An antibody Fv against a Clostridium beijerinckii EFR1 family ferredoxin

The binder covers a patch of this ferredoxin formed by strands near its N-terminus, neighbouring loops rich in glutamate, and the edge of a helix. Nothing here was tested at the bench: the structures and all effects on binding are computed predictions.

Target: MIIEEDTILYFSGTGNSLQVANDIARELGNFNLCEITSLVAKEKIKIEGKTLGIVFPVIYNRLPLVVERITKKLEINKDTYVFAVATHGGTPAEVLNKLKKLLQNNNIMLNSGFLLHMPLNNIFAFRSISIEKQNKIFQKKNIK

Starting Fv: VH: EVQLVESGGGLVQPGGSLRLSCAASGFTDPDSWWHWVRQAPGKGLEWVASIYPWNGRISYADSVKGRFTISADTSKNTAYLQMNSLRAEDTAVYYCARVGKNGMEYWGQGTLVTVSS VL: DIQMTQSPSSLSASVGDRVTITCRASQSVDYNLAWYQQKPGKAPKLLIYSATDLLSGVPSRFSGSRSGTDFTLTISSLQPEDFATYYCQQTFISPYTFGQGTKVEIK

Structure prediction before any mutation:
């Protein structure tokens, strides 16, 4: 399966991560949205866009199993900027470090990661990310 | 303000060739997607081809594969559609469109291509 | 290839009516669907992207929704300037196919 555009892969869980994915796509522009559960049956997923986002909830202090499984199926361009957003209700745990290691095992560098304490319902959730990290995402969208 | 202007349309015989151009002005992202979309007289919209200058990714509709070639010159902010081996069914208004922040929001006014003996 | 089946092919309605147009994808496109308006002799105009997001400057009487592979464009109170043909397009995977169009005529 080949997705040619900038993409946000999301696992909705309780719906918060879909809202966050939509808010990011609206703010940055030009993202395809793809729910991770729809990719379970695919053997390989090639994403050719400039930017890849992975958005998911922390469930029971863990990285969701479907997120773990997708890390083994991803193929990206060497220059693709990869970010992750984990939404949580109060115990963020080490989920981004685990995701970083799983991606590294598949030769993918996680360039930035964000922990968002919910409930947040709009662009406010994205704006709680540090200005420096937001600027890195914006710079990647503008870089050739 | 962003403007797209198509040119190069006209009357051509079957088997002939034409080259369409789309010049962009006022644009902020030189590496954004280009699309060509056509509309036969009295018919709906048909996606034809796309190019992503950032990585050079190109895709075509099956109806034009092997006959049409899309290209872009980012230094001139211009995209092209080289159309070879033209057929009567290629008769259409050809639009160029460009991806902005919110999808394919920028469109030219179109250039008419007529393939007739 | 993903087929986009649009219905109805045409409709007539009065000013002030609620109008709905549907578009069905032959397979999942997630939220990656756009709606366009085209008036005679003019280029298409983007109304809605990502299935539900209204482009800036488009009147708030337009809205989009998704239920699985079924997508709906709604005009809550039809105006005389809404006489046009409407197209959906899936923007997920090439070829980026359009629906056949829906012509909206005002009585």
């Amino acid at each position: 399966m080949i997705i040619e555009e900038d993409t946000i892969l999301y696992f909705s869980g309780t719906g918060n991560s879909l809202q966050v994915a939509n808010d990011i796509a609206r703010e940055l522009g030009n993202f395809n949205l793809c729910e991770i559960t729809s990719l379970v049956a695919k053997e390989k997923i090639k994403i050719e866009g400039k930017t890849l986002g992975i958005v998911f909830p922390v469930i029971y202090n863990r990285l969701p199993l479907v997120v773990e499984r997708i890390t083994k199926k991803l193929e990206i361009n060497k220059d693709t900027y990869v970010f992750a957003v984990a939404t949580h209700g109060g115990t963020p745990a080490e989920v981004l470090n685990k995701l970083k290691k799983l991606l590294q095992n598949n030769n993918i560098m996680l360039n930035s990661g964000f922990l968002l304490h919910m409930p947040l319902n709009n662009i406010f959730a994205f704006r709680s990310i540090s200005i420096e990290k937001q600027n890195k995402i914006f710079q990647k969208k503008n870089i050739k | 303000e962003v403007q797209l202007v198509e040119s190069g349309g006209g009357l051509v015989q079957p088997g002939g060739s034409l080259r369409l151009s789309c010049a962009a002005s006022g644009f902020t992202d030189p590496d954004s997607w280009w699309h060509w979309v056509r509309q036969a007289p009295g018919k709906g919209l048909e996606w034809v081809a796309s190019i992503y200058p950032w990585n050079g990714r190109i895709s075509y509709a099956d109806s034009v594969k092997g006959r049409f070639t899309i290209s872009a010159d980012t230094s001139k902010n211009t995209a092209y559609l080289q159309m070879n081996s033209l057929r009567a069914e290629d008769t259409a208004v050809y639009y160029c469109a460009r991806v902005g922040k919110n999808g394919m929001e920028y469109w030219g006014q179109g250039t008419l291509v007529t393939v007739s003996s | 290839d993903i087929q986009m089946t649009q219905s109805p092919s045409s409709l007539s309605a009065s000013v002030g009516d609620r109008v709905t147009i549907t578009c069905r994808a032959s397979q999942s496109v997630d939220y990656n669907l756009a709606w366009y308006q085209q008036k005679p002799g003019k280029a298409p105009k983007l109304l809605i992207y990502s299935a539900t997001d209204l482009l800036s400057g488009v009147p708030s009487r337009f809205s989009g929704s998704r239920s699985g592979t079924d997508f709906t464009l709604t005009i809550s109170s039809l105006q005389p300037e809404d006489f046009a043909t409407y197209y959906c397009q899936q923007t997920f995977i090439s070829p980026y196919t359009f629906g056949q169009g829906t012509k909206v005529e005002i009585k």

H: and L: mark the binder's heavy and light chains, each numbered sequentially; unprefixed residues belong to the target.

Trial 1 combines D to S at position H:31 with F to Y at position L:92. The aspartate, in CDR-H1, forms a salt bridge with K144. The phenylalanine, in CDR-L3, rests against M1, I3 and C34, with its backbone hydrogen-bonded to N32. The modelled interaction gets far weaker, and no reliable pose emerges. Losing the charge or pushing a hydroxyl into a nonpolar patch could be responsible.

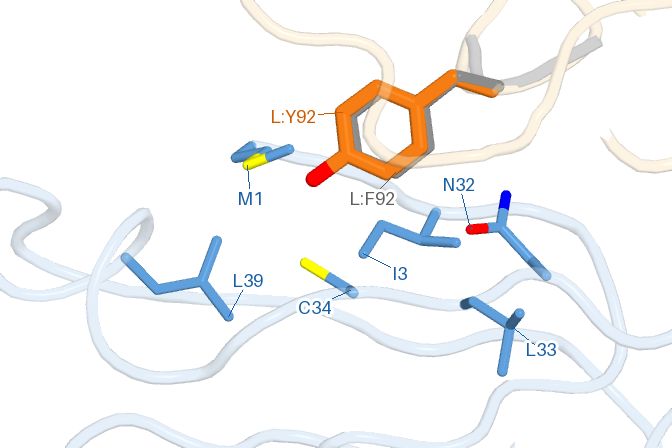
F to Y at position L:92 beside M1, I3 and C34, with the old side chain gray, the new one orange and target residues blue. Throughout, dashed lines are the polar contacts of just the one model drawn; a bond that most other predictions lack is treated as absent in the text.

Trial 2 returns to the starting design with D to Y at position H:31, the K144 partner, and Y to L at position L:49, a framework residue grazing R26. The pair is predicted to destabilize the complex greatly, leaving its geometry uncertain. The missing salt bridge is again a suspect, though neither mutation is tested alone.

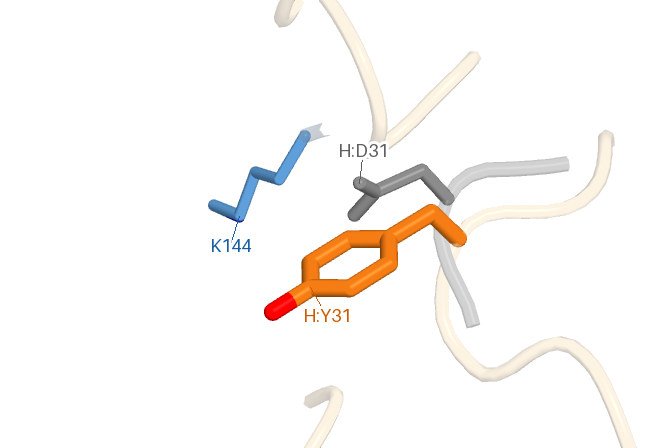
D to Y at position H:31, shown with K144.

Trial 3 makes D to S at position L:30 and S to F at position L:94. The aspartate, in CDR-L1, hydrogen-bonds to Y10 and the E35 backbone and touches L33; the serine hydrogen-bonds to E4. This is a much poorer predicted binder, with no dependable pose. Serine may be too short to replace aspartate, and phenylalanine has no hydroxyl to offer E4.

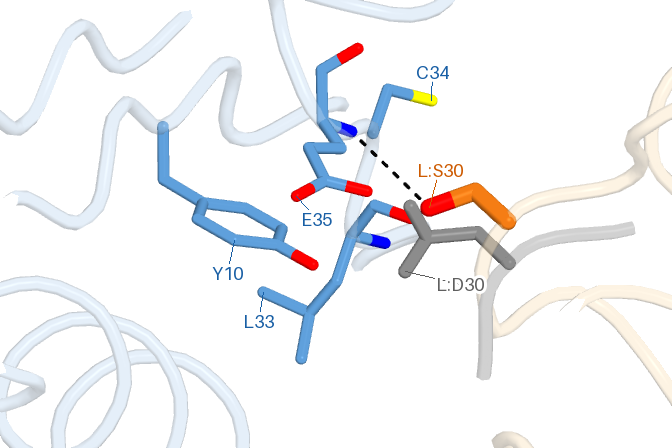
D to S at position L:30, near Y10, L33 and E35.

Trial 4 pairs D to W at position H:31, opposite K144, with K to Y at position H:101. This CDR-H3 lysine lies along E27, L28 and G29, hydrogen-bonding to the backbones of E27 and N30. The change is computed to be highly unfavorable, and the Fv's placement becomes unclear. Rigid rings may substitute poorly for charged side chains at either site.

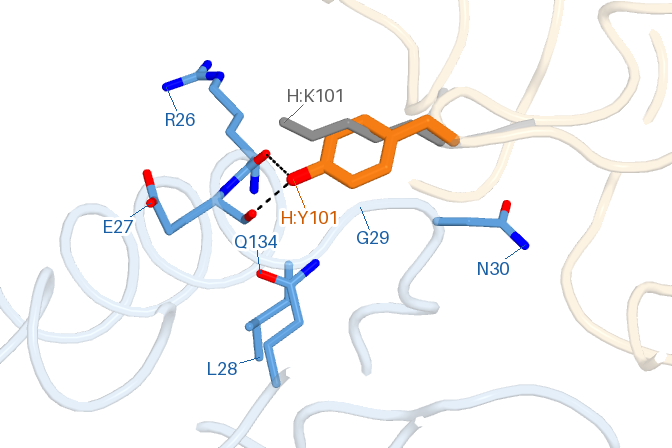
K to Y at position H:101, alongside R26 through N30.

Trial 5 introduces R to P at position H:57 and Y to F at position L:96. The arginine, in CDR-H2, forms salt bridges with E4 and E48, while the tyrosine hydrogen-bonds to E4. Predicted binding weakens sharply, without a trustworthy pose. Both mutations take polar partners from E4, a plausible cause, and proline may also distort the loop.

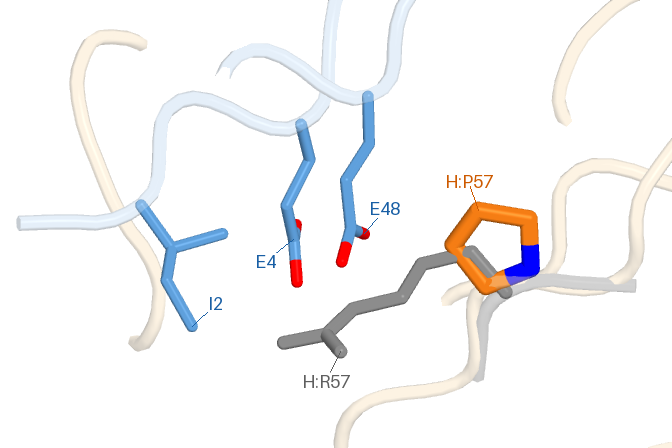
R to P at position H:57, with I2, E4 and E48.

Trial 6 tries D to R at position H:29, which brushes K50, and N to G at position H:55, which hydrogen-bonds to the E48 backbone. Together they are predicted to be very harmful, and the model cannot settle on a complex. Arginine may repel K50, although the glycine's share is unknown.

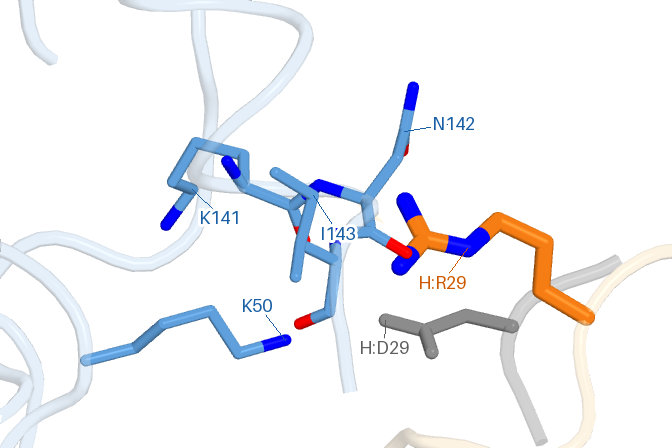
D to R at position H:29, near K50 and I143.

Trial 7 is a single mutation, I to R at position H:58, a CDR-H2 residue with no lasting target contact. The modelled interaction gets stronger, making this the best design so far. The arginine also stays clear of the target, but H:Y52 gains a hydrogen bond to D6. The effect is presumably indirect, perhaps through loop shape or overall charge.

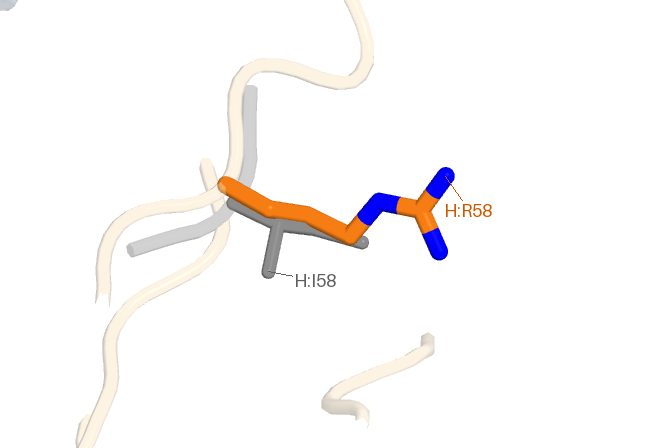
I to R at position H:58, with no target residue close enough to draw.

Trial 8 adds D to V at position L:30, which bonds to Y10 and the E35 backbone, and T to L at position L:91, which only skims E5 and N32. The result is a far poorer predicted binder than the best design so far, and its pose is unresolved. Neither new side chain can hydrogen-bond, which probably suits these polar surroundings badly.

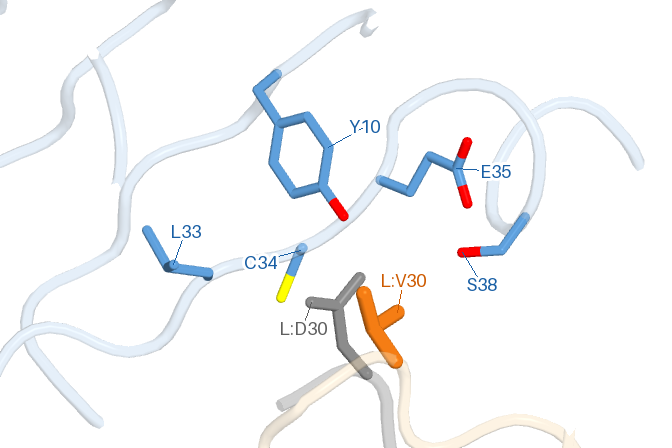
D to V at position L:30, among Y10, L33, C34 and E35.

Trial 9 makes only F to W at position L:92, the ring against M1, I3 and C34. It is predicted to destabilize the complex severely. With no credible pose, contacts cannot explain why; the larger ring may be hard to accommodate in this particular design.

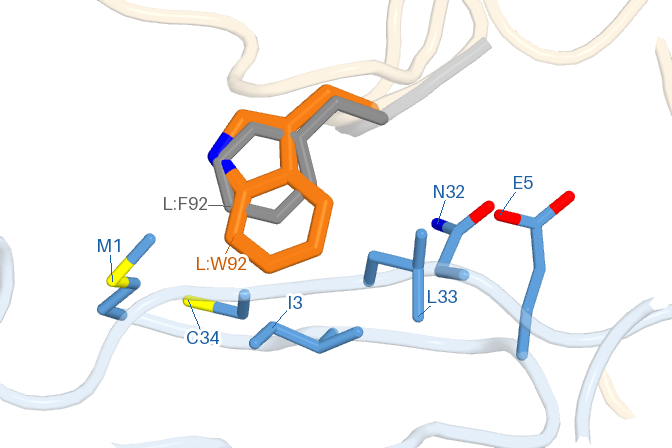
F to W at position L:92, facing M1, I3 and C34.

Trial 10 combines N to S at position H:55 with Y to K at position L:96, residues that hydrogen-bond to the E48 backbone and to E4, respectively. The pair is computed to be favorable, and both are carried forward with H:R58. The serine only brushes E48 and N77, while the lysine forms salt bridges with E4 and E5. H:D29 also pairs with K50 and H:W33 hydrogen-bonds to E5, though L:I93 leaves M1. Positive charge beside the glutamates is a likely explanation, but the lysine is not tested alone.

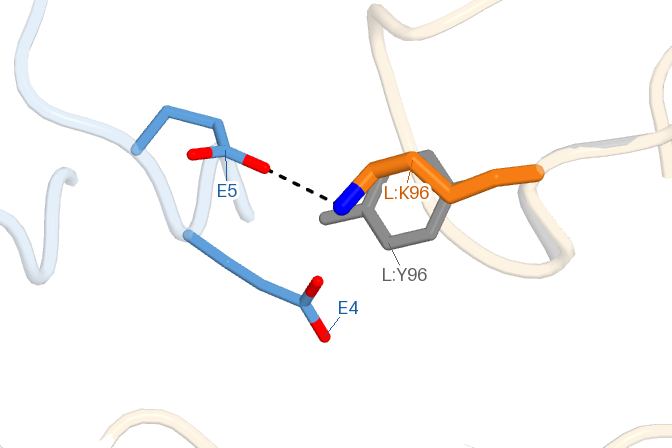
Y to K at position L:96, beside E4 and E5.

Trial 11 makes D to G at position L:30, the partner of Y10 and E35, and N to F at position L:32, which touches N32 and hydrogen-bonds to the L33 backbone. Against the best design so far, the modelled interaction gets much weaker, and no convincing pose appears. CDR-L1 probably needs the side-chain hydrogen bonds that these mutations remove.

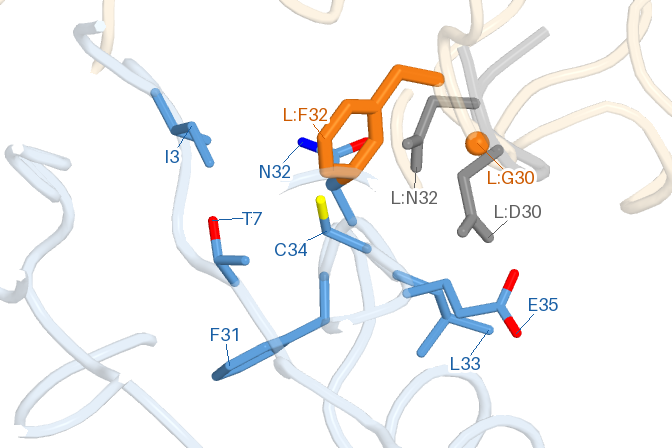
N to F at position L:32 and D to G at position L:30, along N32 through E35.

Trial 12 repeats D to G at position L:30, now with F to M at position L:92, the residue covering M1, I3 and C34. This is predicted to be very harmful. Glycine merely grazes L33, and methionine keeps I3 and C34 but loses M1 and the backbone bond to N32. H:S55 gains a hydrogen bond to E48, but H:Y52, H:V99 and H:K101 lose contacts, suggesting that a looser light-chain grip unsettles the heavy chain too.

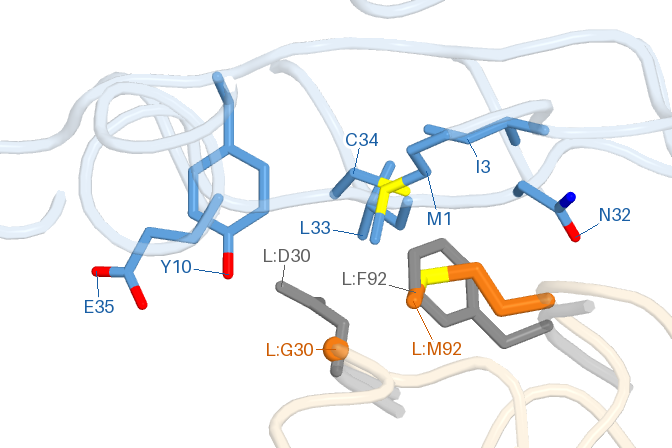
F to M at position L:92 and D to G at position L:30, near M1, I3, Y10 and C34.

Trial 13 brings W to A at position H:33, which lies against E4 and E5 and hydrogen-bonds to E5, and T to H at position L:91, in slight contact with E5 and N32. The combination is predicted to stabilize the complex and becomes the best design so far. Histidine hydrogen-bonds to N32 through both side chain and backbone. Alanine makes no steady contact, but H:Y52 trades D6 for the tryptophan's former partners, while H:K101 loses its E27 bond and G29 contact. The gain could come from the N32 bonds, the tyrosine's takeover, or both.

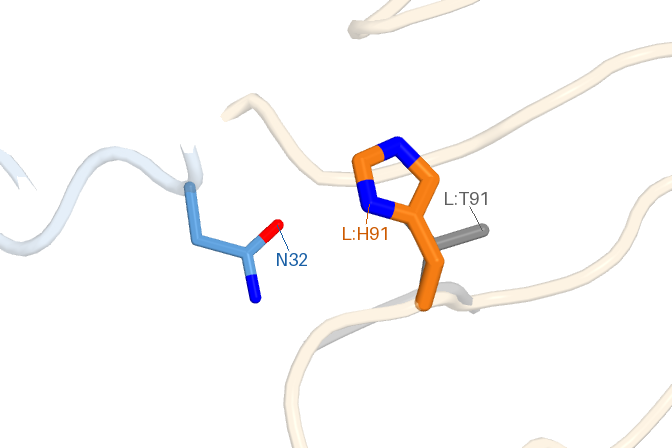
T to H at position L:91, next to N32.

Trial 14 tests Y to R at position H:52, now against E4 and E5, with F to W at position L:92, still on M1, I3 and C34. Predicted binding is essentially unchanged, so neither mutation is kept. Arginine forms salt bridges with both glutamates, and tryptophan additionally reaches T7 and N32, while L:N32 stops resting against L33. Tryptophan can therefore fit here, unlike in trial 9, perhaps because of the intervening mutations or compensation by the arginine.

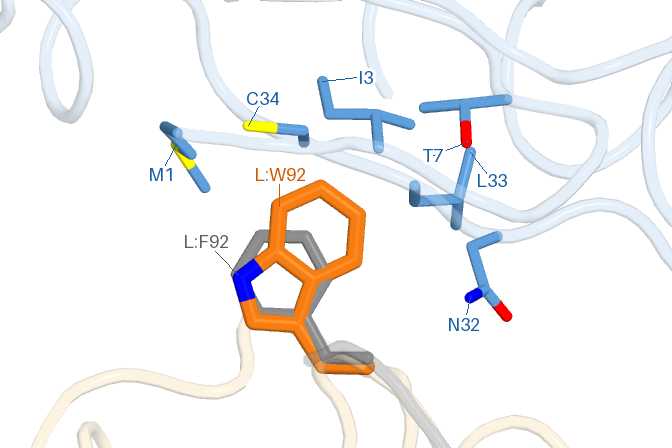
F to W at position L:92, among M1, I3, T7, N32 and C34.

The best design overall is that of trial 13, a far better predicted binder than the start, with a confidently modelled interface. It carries H:A33, H:S55, H:R58, L:H91 and L:K96.

Final Fv: VH: EVQLVESGGGLVQPGGSLRLSCAASGFTDPDSAWHWVRQAPGKGLEWVASIYPWSGRRSYADSVKGRFTISADTSKNTAYLQMNSLRAEDTAVYYCARVGKNGMEYWGQGTLVTVSS VL: DIQMTQSPSSLSASVGDRVTITCRASQSVDYNLAWYQQKPGKAPKLLIYSATDLLSGVPSRFSGSRSGTDFTLTISSLQPEDFATYYCQQHFISPKTFGQGTKVEIK

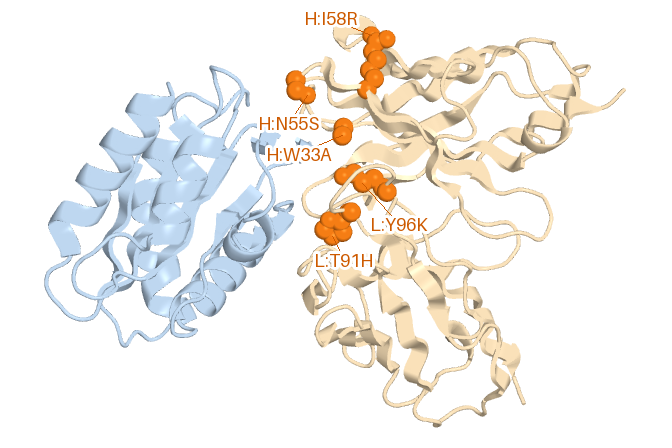
The final complex, with the target pale blue, the binder pale orange and side chains that differ from the start as orange spheres.

The predictions favor positive charges and hydrogen-bond donors around the target's glutamates: L:K96, L:S94, H:Y52 and H:S59 at E4 and E5, and H:R57 at E48. Basic residues call for aspartates, with H:D29 and H:D31 now both at K50, and L:D53 at R26. The strand from N32 to E35 suits the polar L:H91, L:N32 and L:D30, while the CDR-H3 backbone holds N30. Aromatic rings supply the packing, H:W54 around G49, K50 and D79, and L:F92 on M1, I3 and C34.

The models argue against stripping polar partners from E4, changing L:F92, which never brought a gain, or replacing L:D30, despite its closeness to the like-charged E35. Most of these warnings rest on paired mutations, so the blame on any one position remains an inference.